The target is a peptidoglycan binding-like domain-containing protein from an unclassified Picosynechococcus.

Target sequence: MAPSTTLQYIEGDLMRGQSVRTLQARLNDFRLLDKPIQVDGVFGRETKLAVMSFQEKRGLKMDGIVGTETTKALSR

Starting minibinder sequence: SLALRMLDAVEELNRTKLSSYKEAKEYFEEQFPEQREFPEELLKSTASAAKYSDKFAKIDFSDPSNRQEIKDLADKLIVFFARARNKARSQ

Structure prediction before any mutation:
């Protein structure tokens, strides 16, 4: 189990980095919202909304948290 | 702000009592009369938004302990509306 791969929105202390940038680029492959999200490496609210949309489309818990199940679904 | 727009949308959905696939279909046909057909996923997303707006209307907004639940439901409604608009545009 690798909890260090969990990405999520933390109001007031946004997660940042290449893992977030890679996630954002991948989310844009799926047409999840009105328009593509910014690929800026900052897990902001817009990134949370895109994750929630992906989770709903894939029948996952719609919590906006990128854990093991969401990561596996994104790689397909 | 986005929260105010979501409250307006929740009030509208609650007033119309959208609670089924059929009602969601009728709502989209009224909002986008130039569309011949709507994808089933789009209609289901709208019905899901209506369901969450009913939950939203029952929350006591004056209770600060509900603030996180209000934010979570508002996010779900934003997602469902964004998907509905995206599907309409891809037609």
């Amino acid at each position: 189990m690798a909890p260090s791969t969990t990405l999520q929105y933390i109001e007031g202390d946004l997660m940042r980095g290449q893992s977030v940038r890679t996630l954002q680029a991948r989310l844009n492959d799926f047409r999840l919202l009105d328009k593509p999200i910014q690929v800026d490496g900052v897990f902001g609210r817009e990134t949370k909304l895109a994750v929630m949309s992906f989770q709903e489309k894939r029948g996952l818990k719609m919590d906006g948290i990128v854990g093991t199940e969401t990561t596996k679904a994104l790689s397909r | 702000s986005l929260a105010l727009r979501m409250l307006d949308a929740v009030e509208e959905l609650n007033r119309t009592k959208l609670s089924s696939y059929k009602e969601a279909k009728e709502y989209f046909e009224e909002q986008f009369p130039e569309q011949r057909e709507f994808p089933e996923e789009l209609l289901k997303s709208t019905a899901s938004a209506a369901k969450y707006s009913d939950k939203f209307a029952k929350i006591d907004f004056s209770d600060p302990s509900n603030r996180q639940e209000i934010k979570d439901l508002a996010d779900k409604l934003i997602v469902f509306f964004a998907r509905a608009r995206n599907k309409a545009r891809s037609q």

All structures and binding outcomes here are computed predictions, and none has been measured.

Round 1 makes the binder replacements Ala3Met/Phe80Leu/Asn86Arg. Ala3 has no lasting contact, Phe80 rests on target Glu56 and Met62, and Asn86 hydrogen-bonds to the backbone of target Arg31. The set is expected to hurt, so the starting sequence remains the working design. No reliable complex emerges to show why.

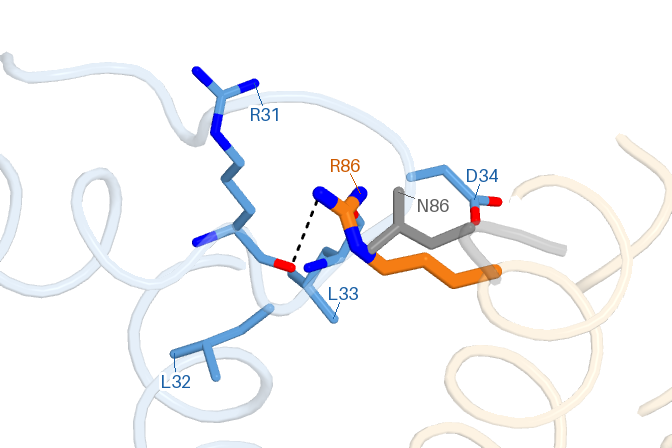
Asn86Arg near target Arg31, Leu33 and Asp34, with the old side chain gray, the new one orange and target residues blue. These views use one predicted model apiece and draw its polar contacts as dashes; the discussion ignores those that don't recur across predictions.

Round 2 tries Ala3Met/Leu4Arg/Ala82Phe. Of the old residues, only Ala82 has a steady partner, target Leu33. By the model, this variant is more likely to bind, and it becomes the working design. Met3 meets target Leu33, Glu46 and Leu49, Arg4 forms a salt bridge with target Glu46, and Phe82 covers target Leu33 and Asp34. Recruiting helix 1 alongside helix 5 probably buries more nonpolar surface, though no single replacement can take the credit.

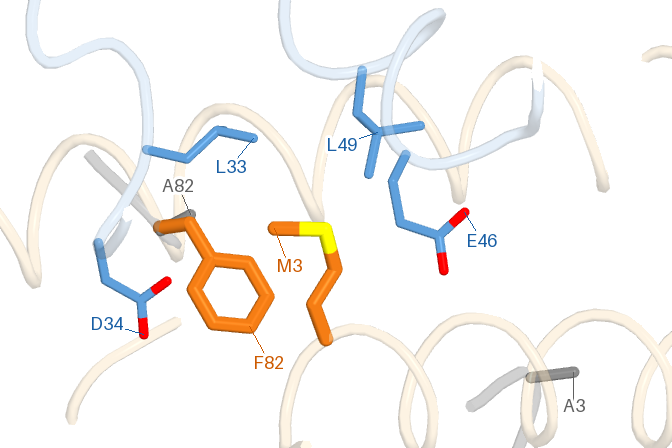
Ala82Phe and Ala3Met with target Leu33, Asp34, Glu46 and Leu49.

Round 3 tests Asp75Ala/Arg85Gly in helix 5. Asp75 pairs with target Lys48 and lies against target Leu49 and Met52, while Arg85 pairs with target Asp34. Predicted binding becomes less likely, and the pair is dropped. The binder shifts, placing Ala75 on target Met62. Losing those salt bridges, along with binder Arg4's, may be responsible, and glycine may also loosen the helix.

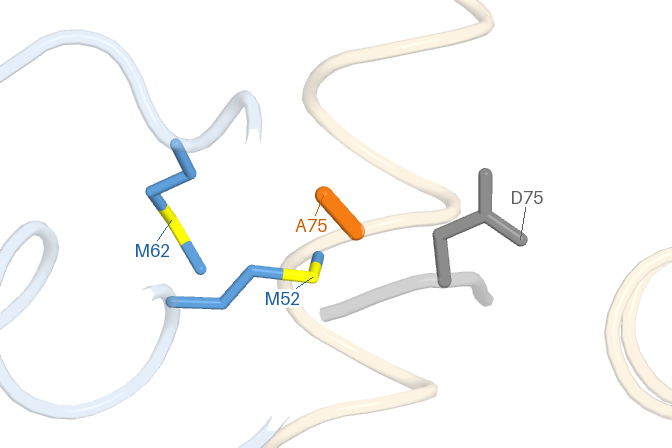
Asp75Ala with target Met52 and Met62, the old binder superimposed on the new pose.

Round 4 introduces Leu18Phe/Asp75Leu/Asn86Arg. Loop residue Leu18 has no steady partner, Asp75 still pairs with target Lys48, and Asn86 touches target Arg31, Leu33 and Asp34. These replacements are expected to help and are carried forward. Leu75 gives up the salt bridge but stays on target Leu49 and Met52, which plausibly suit a nonpolar side chain. Arg86 hydrogen-bonds to the backbone of target Leu33, despite the like charge of target Arg31 nearby. Phe18 stays out of the interface.

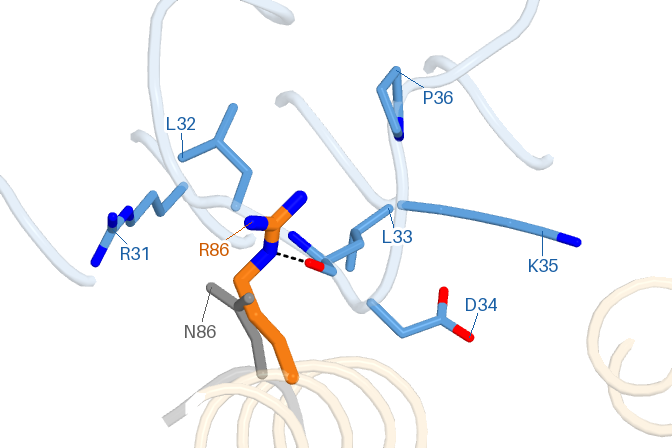
Asn86Arg beside the target stretch from Arg31 to Pro36.

Round 5 brings Asp8Phe/Phe80Ala/Phe82Trp. Asp8 forms a salt bridge with target Arg45, Phe80 lies on target Glu56 and Met62, and Phe82 on target Leu33 and Asp34. The model finds binding far less likely, so the working design stands. With no dependable placement, the lost charge pair and altered side-chain sizes are only possible causes.

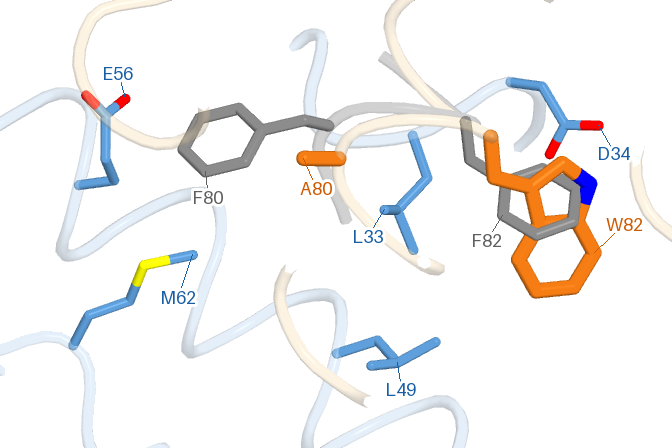
Phe82Trp and Phe80Ala overlaid on the earlier pose, with target Leu33, Asp34, Glu56 and Met62.

Round 6 applies Lys76Tyr/Arg83Asn/Arg86Glu. Lys76 touches target Met52 and Met62, Arg83 bonds to target Ser53 and Glu56, and Arg86 lies along the target loop around Leu33. This is expected to hurt badly and is discarded. The complex is uncertain, but stripping positive charge near the target's acidic Glu56 and Asp34 is a plausible cost.

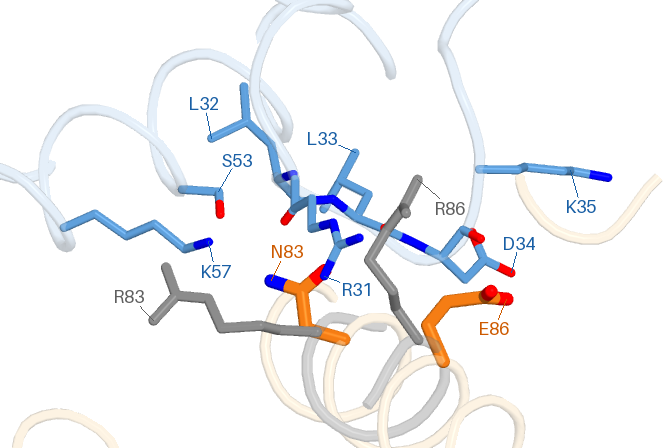
Arg83Asn and Arg86Glu overlaid on the earlier pose, with target Arg31, Asp34, Ser53 and Lys57.

Round 7 combines Glu11Tyr/Phe80His/Phe82Tyr. Binder Glu11 sits near the target's own Glu11, and the phenylalanines cover target Glu56, Met62, Leu33 and Asp34. The variant is much less likely to bind, by the model, and is set aside. It cannot be placed reliably, though more polar rings at 80 and 82 may suit those surfaces poorly.

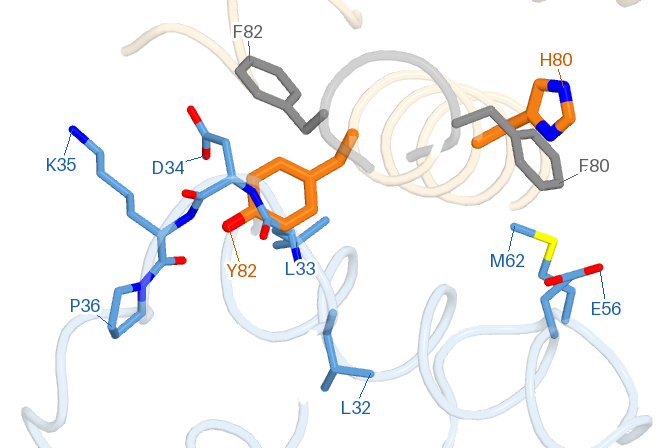
Phe82Tyr and Phe80His overlaid on the earlier pose, with target Leu33, Asp34, Glu56 and Met62.

Round 8 tries Thr46Ile/Arg86Leu. Thr46, in a binder loop, grazes target Glu56, while Arg86 hydrogen-bonds to the backbone of target Leu33. The pair is expected to hurt greatly and is not kept. No trustworthy structure results, but leucine's side chain cannot donate that hydrogen bond, which may matter.

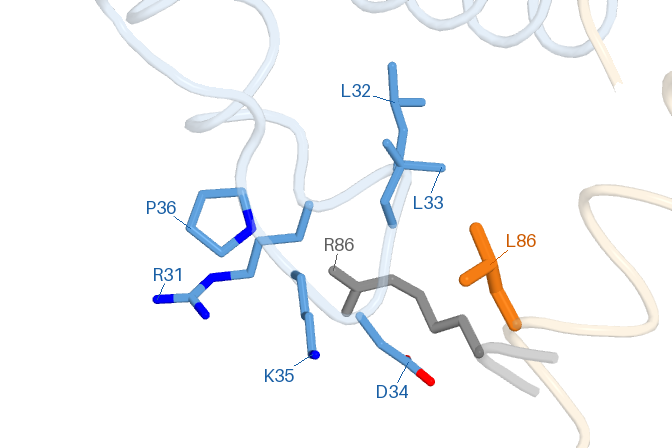
Arg86Leu with target residues Arg31 through Pro36.

Round 9 tests Thr46Ala/Phe80Tyr/Arg86Lys. Thr46 and Phe80 border target Glu56, and Arg86 rests on target Arg31, Leu33 and Asp34. Binding is far less likely in the model, leaving the working design unchanged. Lysine preserves the charge, so arginine's reach may count, but the binding geometry is unresolved and the other replacements could equally be responsible.

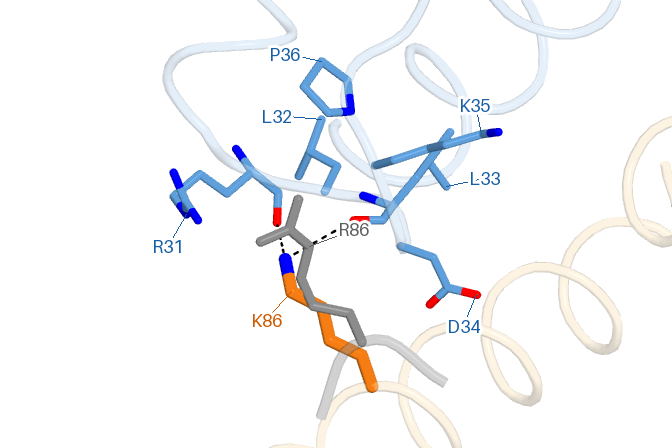
Arg86Lys with target residues Arg31 through Pro36.

Round 10 makes Glu29Leu/Pro39Met/Ser48Glu, in helices 2, 3 and 4 respectively. Only Ser48 has a steady contact, hydrogen-bonding to target Glu56. The model considers this variant more likely to bind, and it becomes the working design. None of the new side chains holds onto the target. Elsewhere, binder Leu7 regains a backbone hydrogen bond to target Arg45 while some packing on target Leu49 disappears, so the contacts offer no clear explanation.

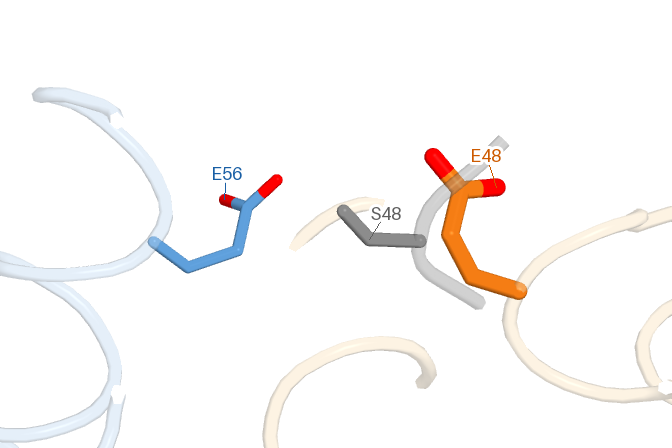
Ser48Glu with target Glu56.

Round 11 pairs Leu7Ile/Arg83Asn. Leu7 lies against target Arg45 and Glu46, and Arg83 forms a salt bridge with target Glu56. The change is expected to hurt considerably and is rejected. Ile7 touches target Arg45 and Leu49, and Asn83 hydrogen-bonds to target Ser53 and the backbone of target Leu33. These probably fail to make up for the salt bridge and Leu7's backbone bond.

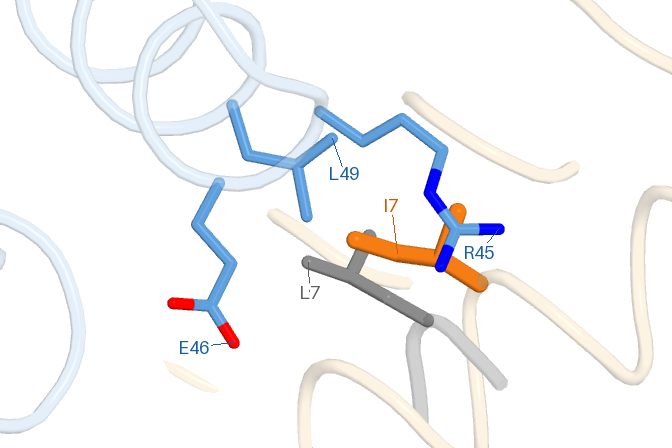
Leu7Ile with target Arg45, Glu46 and Leu49.

Round 12 introduces Leu2Ser/Leu7Tyr/Ile78Leu. Leu2 skims target Asp34, Leu7's backbone bonds to target Arg45, and Ile78 sits on target Leu49. By the model, binding is less likely, and nothing is carried forward. Tyr7 reaches target Tyr9 and hydrogen-bonds to target Lys48, but Leu78 only brushes target Leu49, and binder Lys71 loses its salt bridge to target Glu11. Those losses may outweigh what the ring adds.

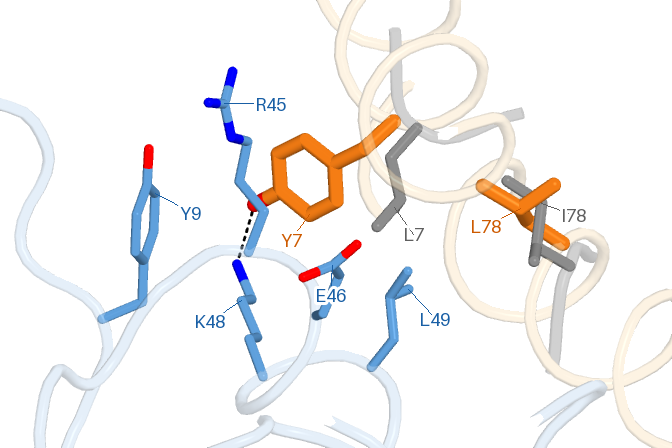
Leu7Tyr and Ile78Leu with target Tyr9, Arg45, Lys48 and Leu49.

Round 13 applies Tyr52Trp/Leu75Trp/Ile78Val. Tyr52 touches target Met62, Leu75 target Lys48 and Met52, and Ile78 target Leu49. The set is expected to hurt and is dropped. Trp75 spreads onto target Arg45 and Leu49, and Val78 keeps its partner, but Trp52 leaves the interface and binder Leu7 loses its backbone bond. The extra bulk may disturb neighbouring contacts.

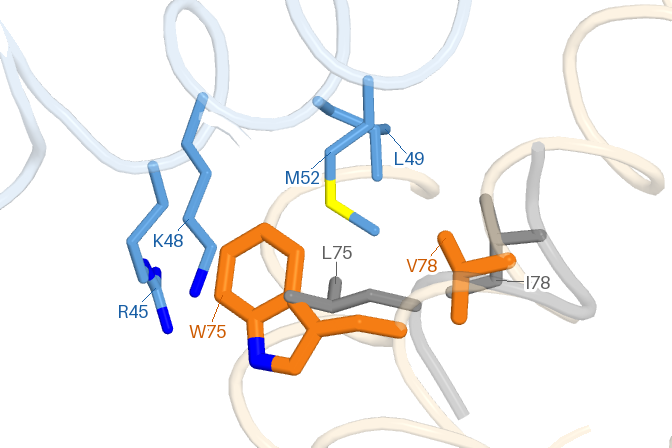
Leu75Trp and Ile78Val with target Arg45, Lys48, Leu49 and Met52.

Round 14 tries Phe56Leu/Phe80Leu. Binder Phe56, in helix 4, has no lasting target contact, while Phe80 lies on target Glu56 and Met62. The pair is expected to help and joins the working design. Leu56 remains outside the interface and Leu80 merely grazes target Glu56, so the contacts do not explain the gain. Like Ala3Met and Asn86Arg, Phe80Leu was part of round 1, showing that a losing set need not rule out its members.

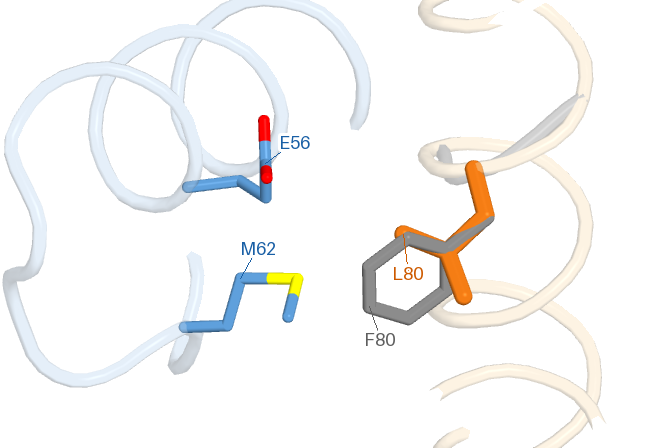
Phe80Leu with target Glu56 and Met62.

Round 15 tests Leu75Phe/Arg83Lys/Arg85Ser. Leu75 rests on target Lys48 and Met52, while Arg83 and Arg85 pair with target Glu56 and Asp34 respectively. The model makes this variant less likely to bind, so it is not adopted. Phe75 and Lys83 retain the same partners, whereas Ser85 has none, making the missing salt bridge a reasonable suspect.

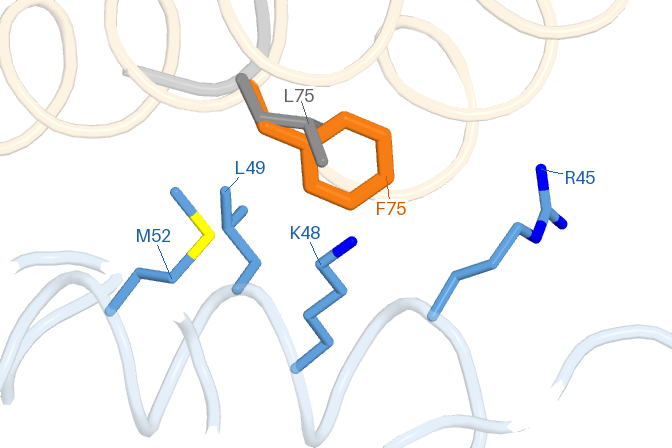
Leu75Phe with target Arg45, Lys48, Leu49 and Met52.

Round 16 combines Leu7Tyr/Asp72Tyr/Arg83Asn. Leu7 contacts target Arg45 and Glu46, Asp72 lightly touches target Lys48 and Met52, and Arg83 pairs with target Glu56. These are expected to hurt severely, and the working design stays. There is no credible pose to inspect, but every set containing Arg83Asn has fared very poorly, suggesting that positive charge matters there.

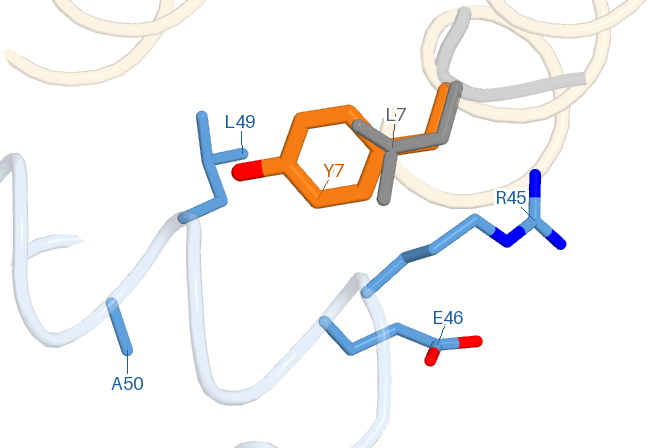
Leu7Tyr overlaid on the earlier pose, with target Arg45, Glu46, Leu49 and Ala50.

Round 17 makes Leu80Met/Arg85Tyr/Arg89Gly. Leu80 skims target Glu56, and both arginines form salt bridges with target Asp34. Modelled binding is less likely, and the set is discarded. Met80 settles against target Glu56 and Tyr85 against target Asp34, while Gly89 loses contact. The added packing probably cannot replace the charge pairing.

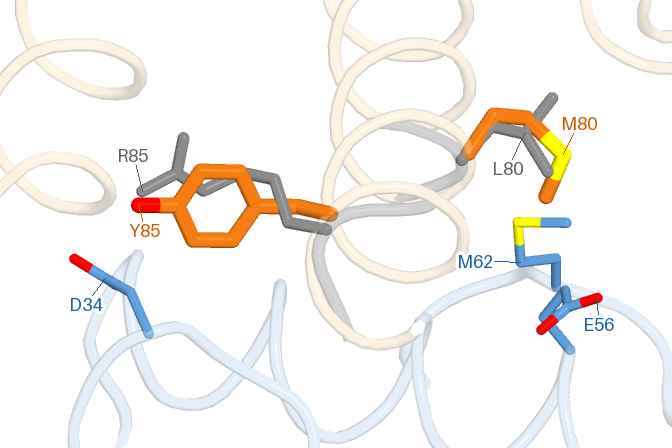
Leu80Met and Arg85Tyr with target Asp34, Glu56 and Met62.

Round 18 tries Glu11Asp/Phe82Glu. Binder Glu11 rests on target Arg45 near target Glu11, and Phe82 covers target Leu33, Asp34 and Leu49. By the model, the variant is far less likely to bind, and it is rejected. Asp11 gains a salt bridge with target Arg45, but Glu82 loses target Leu49 and brings negative charge beside target Asp34. Repulsion and reduced nonpolar burial are the likely costs.

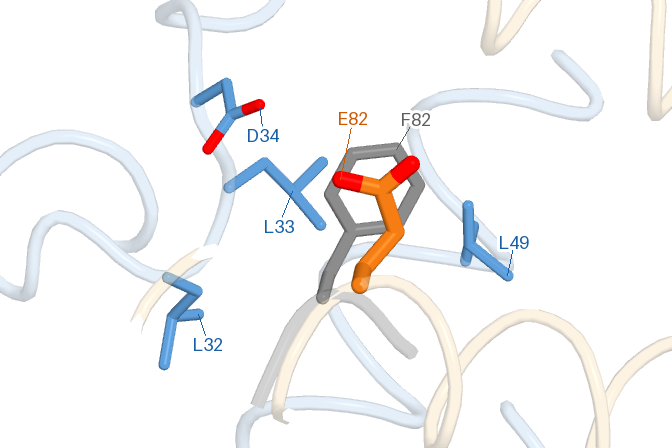
Phe82Glu with target Leu32, Leu33, Asp34 and Leu49.

The best design overall is the working design from round 14, which carries Ala3Met/Leu4Arg/Leu18Phe/Glu29Leu/Pro39Met/Ser48Glu/Phe56Leu/Asp75Leu/Phe80Leu/Ala82Phe/Asn86Arg. The model is confident in its interface and finds it far more likely to bind than the start.

Final sequence: SLMRRMLDAVEELNRTKFSSYKEAKEYFLEQFPEQREFMEELLKSTAEAAKYSDKLAKIDFSDPSNRQEIKDLALKLIVLFFRARRKARSQ

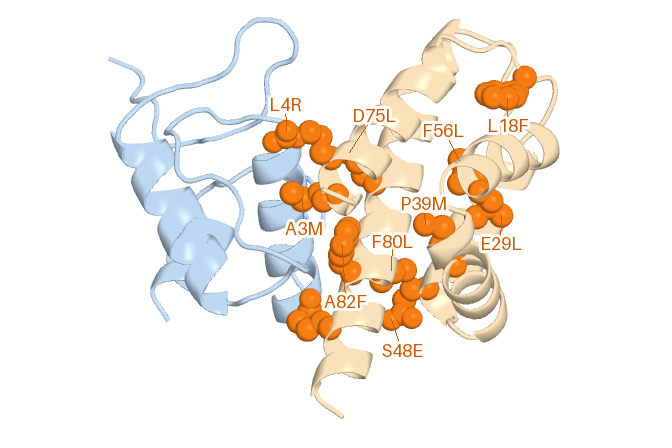
The final complex, with the target pale blue, the binder pale orange and side chains that differ from the start as orange spheres.

Against this target, the predictions favor a nonpolar centre supplied by binder helices 1 and 5. Met3 and Phe82 cover target Leu33 and Leu49, with Ile78 also on the latter, while Leu75 and Val79 meet target Met52. Leu7 lies against target Arg45 and bonds to it through the backbone.

Around that centre, they favor complementary charges: binder Arg4 with target Glu46, Asp8 with target Arg45, Lys71 with target Glu11, Arg83 with target Glu56, and Arg85 and Arg89 with target Asp34. Arginine also appears preferred at binder position 86, where it ends up hydrogen-bonding to the backbone of target Leu32.

Since replacements always come in groups, the warnings are inferences. The predictions disfavor acidic residues at binder positions 82 and 86, near target Asp34, and loss of positive charge at 83, 85 or 89. Sets with aromatic rings at 7 or 75, or with Trp or Tyr at 82, also fare worse, so the model favors moderately sized nonpolar side chains at 7 and 75 and phenylalanine at 82.